Side-chain swaps in a minibinder for the 3-isopropylmalate dehydratase small subunit

A methionine on a helix of the target, the 3-isopropylmalate dehydratase small subunit, sat ringed by side chains of a 74-residue helical minibinder. Nothing was measured at the bench, and all structures and outcomes here were computed.

Target sequence: MQKANIDGKVWRFGKDIDTDLIIAARYLSTSVPEELAKHVMEDADPQFVKKMSSGDIIVAGENFGCGSSREHAPIALKAAGVAAVIAPTFARIFYRNAFNMGLPIFELQESAEIAEGDEISVDMNNGTITNKTSSKVYKFIPIPQFMQELIDAGGLMNFAQNEIKGK

Starting binder: MTERERLHRELGEVLPSFLGEEQLRKLFSMSEEVQRAFLEFFRERAESIRENPSKYEKALKDFIEYLRKIRRER

A model of the two together, with the target as the first chain:
């Protein structure tokens, strides 16, 4: 069965969006996803949580998720309903935490060509990102197969549960 | 101490360098079969990962294959 595309409206951010910008340290006394979601991206754009819709996509510059490694960052993004993050590069630890949490992330060198408010579609079956607003189509950098499997399952815990309960 | 409490204690000793607190909490809410799969695989690997965090990605890949082996052998 083919995977459905990830379709959403783009929220544009710059380079070096660190984990403090994704979820500020002042909120880390909790790991409850719903509470973290209320404050995602707050220090980068205080209106983000109020204006985004579930399913929307973040497009950022290089080195997304830099700074301290925080499981809370991908938790907050996913709980807020961010369907994916697209950037030229991701910090190594954020990259791993995103897959463990089932937050789709995609490396795209041409991410700067995607503007705030664009409508985009990610086709994981064909490895393409289509900008429906500009009609441009991009290929994203291949994700290792085991990481793709974590994304498809919605995270490491879901993957493990599915494999143990069987086909 | 119950078997469940023992299992959670052992998981809490073995897994923190691999899983954060939220992931460990989620694991505790899952079936004992899932919990034992994590314990069995990581019991002998956790120290190596703590000493050399670069081993995390390979351990994760190997764990996914381990889970598939369990599935095939059921």
């Amino acid at each position: 069965m083919q995977k459905a595309n990830i379709d959403g409206k783009v929220w544009r951010f710059g380079k070096d969006i660190d984990t403090d910008l994704i979820i500020a340290a002042r909120y880390l006394s909790t790991s409850v996803p719903e509470e973290l979601a209320k404050h995602v991206m707050e220090d980068a754009d205080p209106q983000f949580v109020k204006k985004m819709s579930s399913g929307d996509i973040i497009v950022a510059g290089e080195n997304f998720g830099c700074g301290s490694s925080r499981e809370h960052a991908p938790i907050a993004l996913k709980a807020a309903g961010v369907a994916a993050v697209i950037a030229p590069t991701f910090a190594r630890i954020f990259y791993r935490n995103a897959f463990n949490m089932g937050l789709p992330i995609f490396e795209l060198q041409e991410s700067a060509e995607i503007a705030e408010g664009d409508e985009i579609s990610v086709d994981m079956n064909n490895g393409t990102i289509t900008n429906k607003t500009s009609s441009k189509v991009y290929k994203f950098i291949p994700i290792p197969q085991f990481m793709q499997e974590l994304i498809d399952a919605g995270g490491l815990m879901n993957f493990a549960q599915n494999e143990i309960k069987g086909k | 101490m119950t078997e469940r409490e023992r299992l959670h204690r052992e998981l809490g000793e073995v897994l923190p360098s691999f899983l954060g607190e939220e992931q460990l909490r989620k694991l505790f809410s899952m079936s004992e079969e899932v919990q034992r799969a994590f314990l069995e695989f990581f019991r002998e690997r956790a120290e190596s990962i703590r000493e050399n965090p670069s081993k995390y990605e390979k351990a994760l890949k190997d764990f996914i294959e381990y889970l598939r082996k369990i599935r095939r052998e059921r």

That methionine, target Met157, touched binder Leu19, Gln23, Lys26, Leu27, Met30 and Phe38. The binder's fourth helix lay across target Phe146, Leu150, Leu156 and Phe159. Each variant below carried swaps in the binder and was compared with the parent sequence, meaning the best design up to that point.

Relative to the parent sequence, F38L+R71S made the predicted interaction much weaker. In the third helix, Phe38 had touched target Leu156, Met157 and Ala160, whereas leucine reached only Met157. In the fourth, serine replaced Arg71's salt bridge to target Glu163 with a hydrogen bond to that residue's backbone, and no longer met Gly166 or Lys167. Either shortening could have been responsible.

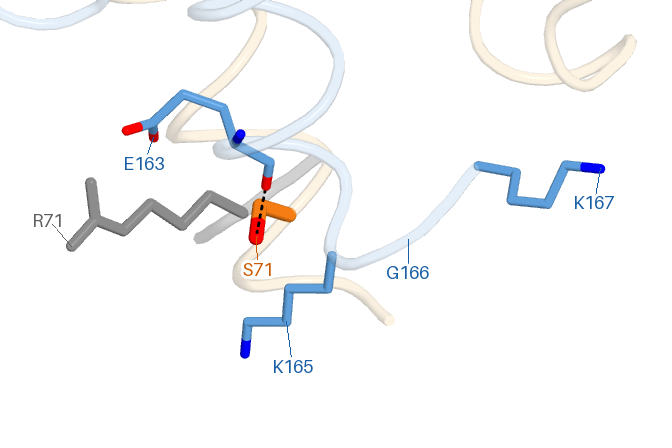
R71S beside target Glu163, Gly166 and Lys167, with the old side chain gray, the new one orange and target residues blue. These views use one predicted model apiece and draw its polar contacts as dashes; the description keeps to bonds found in a majority of the models.

With L27I+L67F, the binder's modelled hold became far looser. Position 27, in the second helix, still met target Met157. Position 67, in the fourth, kept target Ala160, Glu163 and Ile164 but lost Phe159. Binder Phe38 and Leu60 also came off target Leu156, suggesting that the new shapes disturbed neighboring packing.

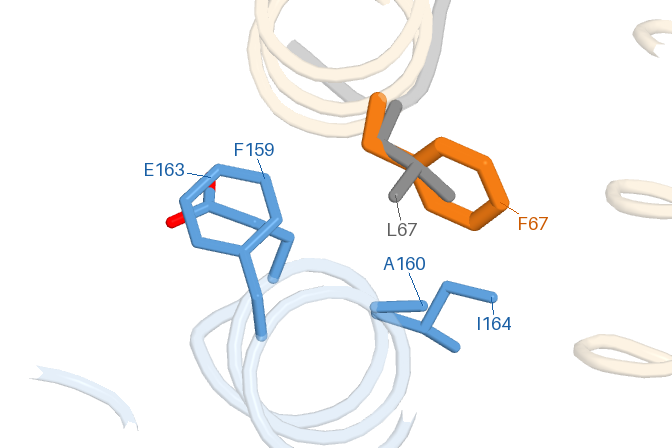
L67F among target Phe159, Ala160, Glu163 and Ile164.

The computed effect of E21L+Q23D on binding was strongly detrimental. In the second helix, Gln23 had hydrogen-bonded to the backbone of target Asn100. Aspartate lost that bond and put a negative charge near target Glu71, although both new residues made backbone hydrogen bonds with Glu71. Repulsion was a plausible cause, but neither swap was tested alone.

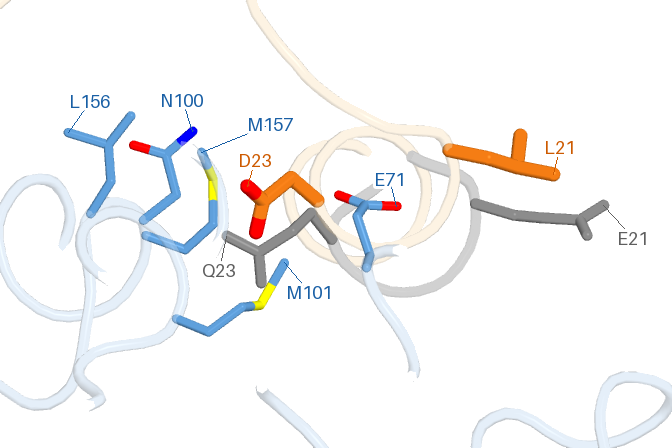
E21L+Q23D with target Glu71, Asn100, Met101 and Met157.

Next to the parent sequence, the E57L variant was predicted to bind about equally well. This fourth-helix position left target Phe146 and Met147 for Tyr95 and Phe99, perhaps trading one nonpolar contact patch for a comparable one. The swap was not kept.

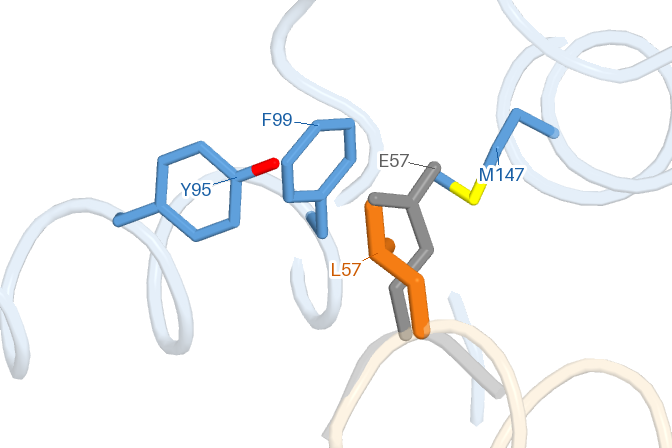
E57L near target Tyr95, Phe99 and Met147, with the old binder laid onto the new pose.

The R74F variant was expected to keep roughly the parent's affinity. The binder's last residue gave up a hydrogen bond to the backbone of target Ile164 and rested against Lys167 instead. A chain end is often mobile, which may explain the tolerance. Arginine stayed.

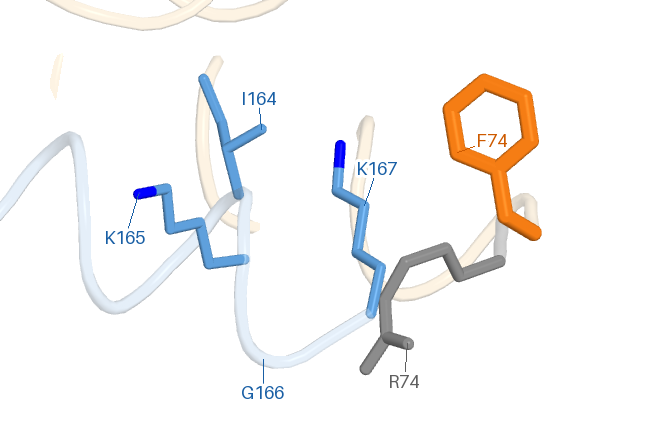
R74F beside target Ile164 through Lys167.

I64H left the predicted interaction neither clearly stronger nor weaker. In the fourth helix, Ile64 had lain against target Phe146, Leu150 and Phe159. Histidine kept both rings, lost Leu150 and hydrogen-bonded to Glu149, so a polar gain may have offset a nonpolar loss. The parent sequence was unchanged.

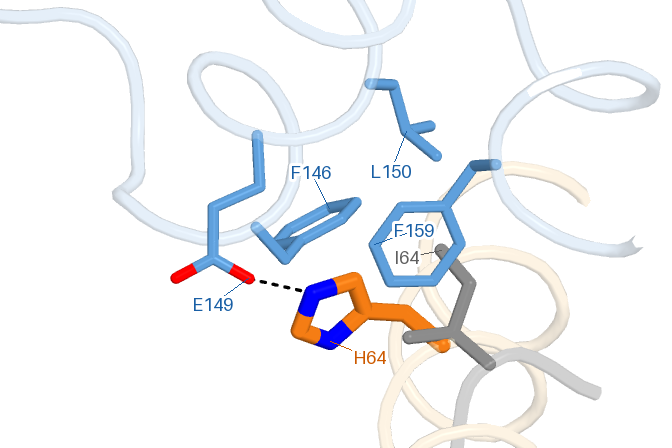
I64H among target Phe146, Glu149, Leu150 and Phe159.

L27Q+V34L loosened the modelled hold considerably. Glutamine at 27 lost Met157 and found no stable partner on the target, while position 34, in the third helix, kept target Gln161 but exchanged Ile164 for Ala160. Binder Lys26 also left target Met157 and Asn158. Uncovering the methionine may have mattered, though the two swaps could not be separated.

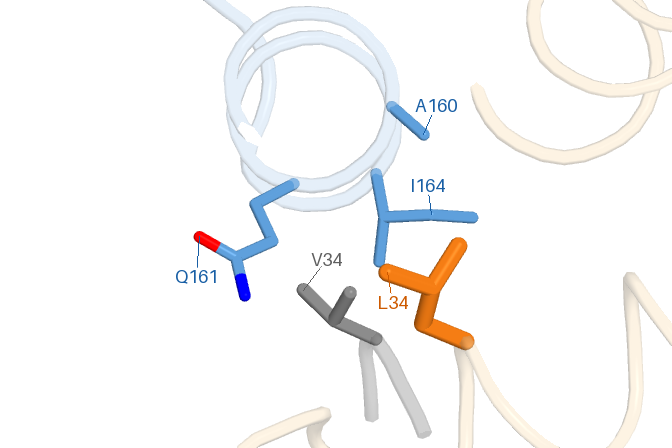
V34L with target Ala160, Gln161 and Ile164.

The effect of L27A on predicted binding was about neutral. Alanine still touched target Met157, although binder Gln23 ceased to. Leucine's full length therefore seemed dispensable, but the swap was not adopted.

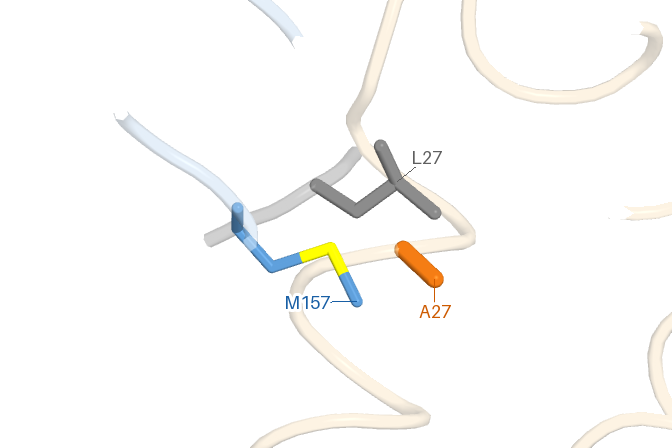
L27A beside target Met157.

The L27G+L60F variant was computed to bind far worse than the parent sequence. Leu27 had met target Met157, and Leu60, in the fourth helix, had nestled among target Phe146, Leu150 and Leu156. The variant could not be placed reliably, so its contacts were unknown. Glycine tends to destabilize helices and phenylalanine needs more room than leucine, and either might have contributed.

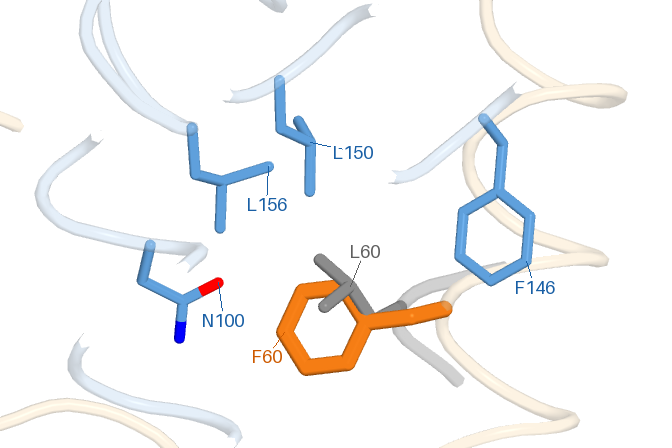
L60F with target Asn100, Phe146, Leu150 and Leu156.

The L27F variant was predicted to lose affinity. The ring still lay on target Met157, but binder Gln23 lost its contact there, and binder Arg74 lost its bond to target Ile164. Since alanine had also displaced the Gln23 contact without penalty, excess bulk seemed the likelier explanation.

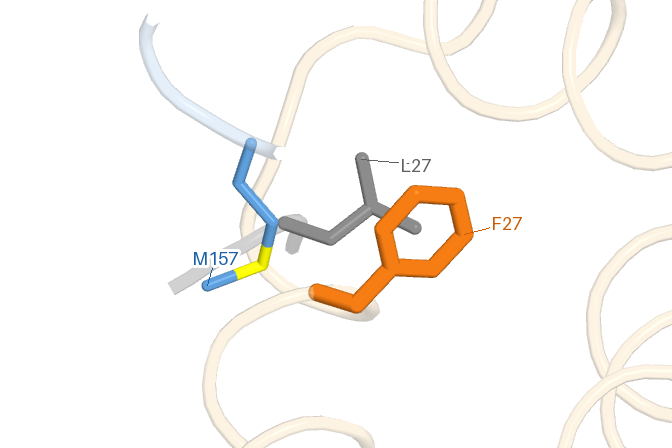
L27F beside target Met157.

Relative to the parent sequence, L27K weakened the modelled interaction. Lysine only grazed target Met157, binder Phe38 came away from it, and binder Lys26 lost its hydrogen bond to target Asn158. A long, charged side chain was probably a poor neighbor for the nonpolar methionine.

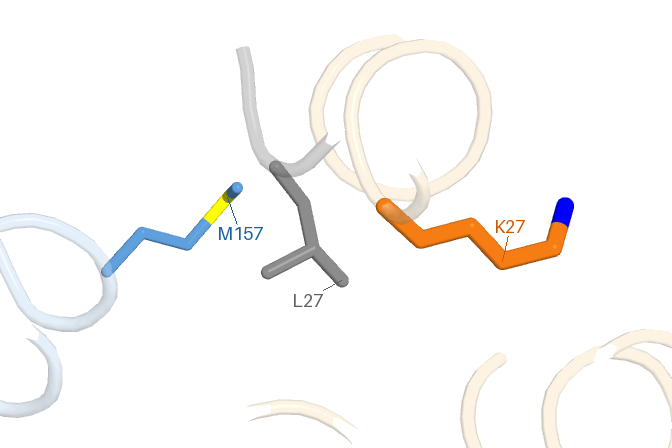
L27K next to target Met157.

With E21P, the predicted hold became tighter. Like the glutamate before it, proline only brushed target Glu71, and the contacts did not explain the gain, since binder Gly20 and Lys26 even lost hydrogen bonds to the target. Proline may have steadied the start of the second helix, or removing a negative charge near Glu71 may have helped. This variant became the parent sequence.

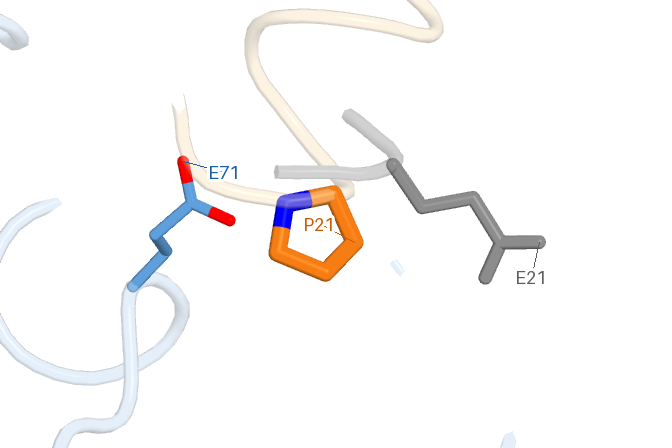
E21P near target Glu71.

The effect of L60Y on computed binding was detrimental. Tyrosine kept target Phe146 and Leu156 and added a hydrogen bond to Asn100, but lost Leu150. The bond apparently did not pay for fitting a larger, more polar group into this nonpolar patch.

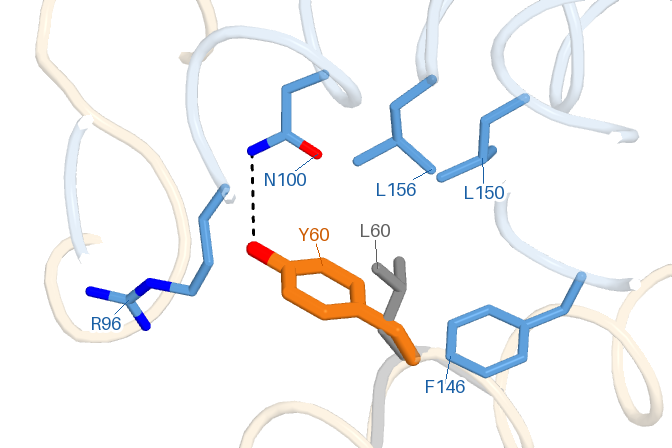
L60Y among target Asn100, Phe146, Leu150 and Leu156.

Next to the parent sequence, the Q23M+I64L variant was predicted to bind better. Methionine gave up glutamine's hydrogen bond to the backbone of target Asn100 but lay against Asn100 and Leu156, while keeping Met101, Met157 and a backbone bond with Glu71. Leu64 had the same partners as isoleucine. Broader nonpolar packing at 23 was a reasonable explanation, although neither swap was isolated. Both were carried forward with E21P.

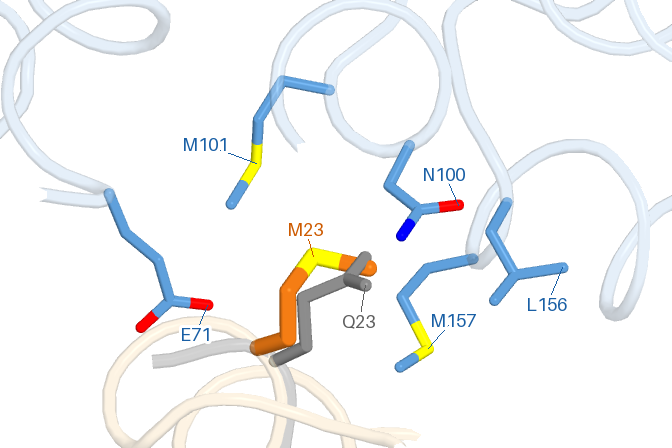
Q23M with target Glu71, Asn100, Met101, Leu156 and Met157.

The G20R+L60K variant was expected to lose much of the parent's affinity. Gly20, in the loop before the second helix, had hardly reached target Glu71, while Leu60 had been surrounded by target Phe146, Met147, Leu150 and Leu156. No dependable arrangement of the complex emerged. Burying a charge at 60 or losing glycine's flexibility at 20 could each have been costly.

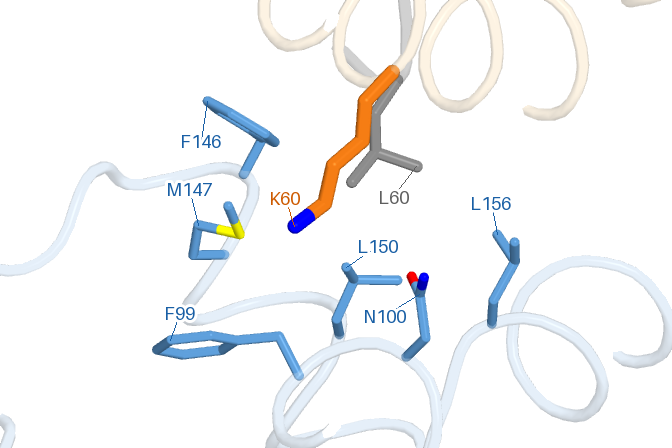
L60K near target Phe146, Met147, Leu150 and Leu156, with the variant laid onto the earlier design's pose.

R9A+L27F made the predicted interaction much weaker. Position 9, in the first helix, had no lasting target contact before or after. Phe27 kept target Met157, but binder Phe18 and Met23 both lost target Leu156. This fitted the earlier suggestion of crowding at 27, although an indirect cost from R9A remained possible.

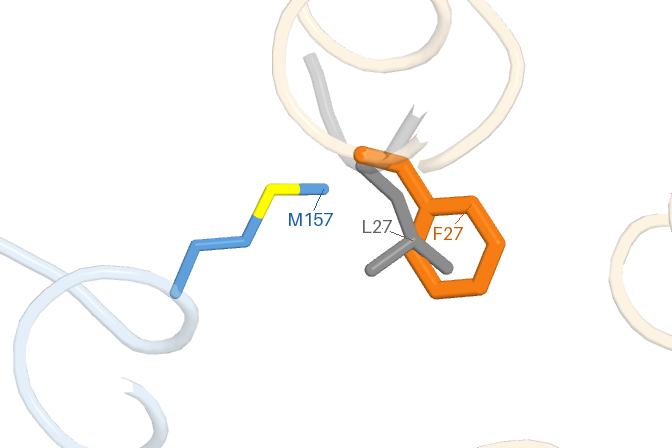
L27F with target Met157.

With K26H+P53M, the modelled hold was far looser. Histidine, in the second helix, touched target Met157 as lysine had. Methionine, in the fourth, reached target Arg92, Tyr95 and Arg96, where proline had had no settled contact, and binder Glu22 lost target Ile75. These contacts did not account for so large a drop.

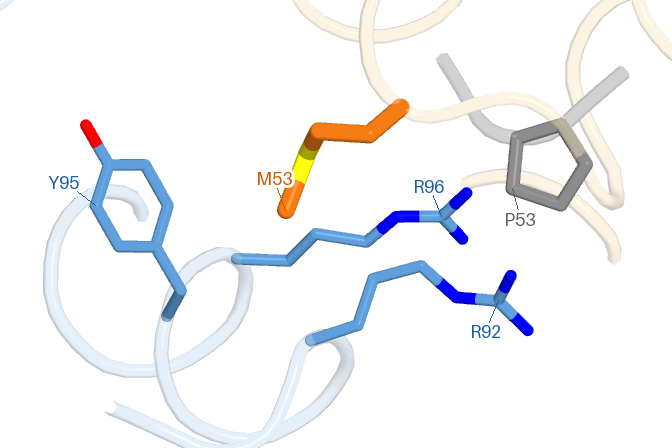
P53M near target Arg92, Tyr95 and Arg96, with the old binder laid onto the new pose.

The best design overall carried E21P+Q23M+I64L. It was predicted to bind far better than the starting binder, and its interface was modelled with confidence.

Final binder: MTERERLHRELGEVLPSFLGPEMLRKLFSMSEEVQRAFLEFFRERAESIRENPSKYEKALKDFLEYLRKIRRER

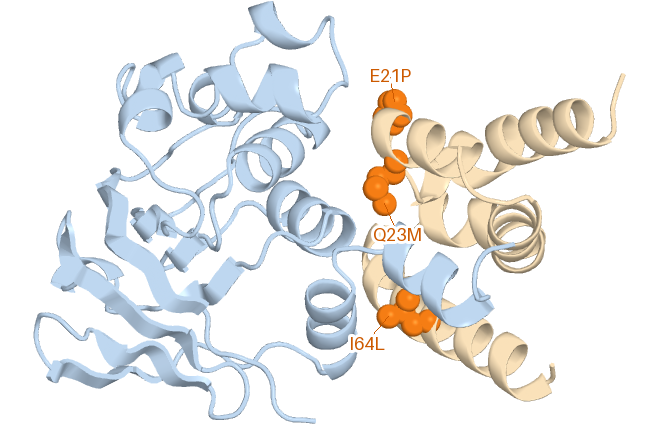
The whole final complex, with the target pale blue, the binder pale orange and the side chains of E21P+Q23M+I64L as orange spheres.

The predictions favored a close nonpolar cover over target Leu156 and Met157, supplied by binder Phe18, Leu19, Met23, Leu27, Met30, Phe38 and Phe63. Binder leucines at 60, 64 and 67 extended it across target Phe146, Leu150 and Phe159, with Met23 and Leu64 supported only as a pair. Proline was preferred to glutamate at binder position 21. At the rim, the best design retained salt bridges from binder Arg68 and Arg71 to target Glu149 and Glu163, though their separate worth was untested.

On the binder, position 27 suited leucine or alanine, and positions 57, 64 and 74 each tolerated a quite different side chain. The predictions went against phenylalanine or lysine at 27 and tyrosine at 60. Less certainly, because the evidence came from paired swaps, they also disfavored lysine or phenylalanine at 60, an acid at 23 beside target Glu71, and shorter side chains at 38 and 71.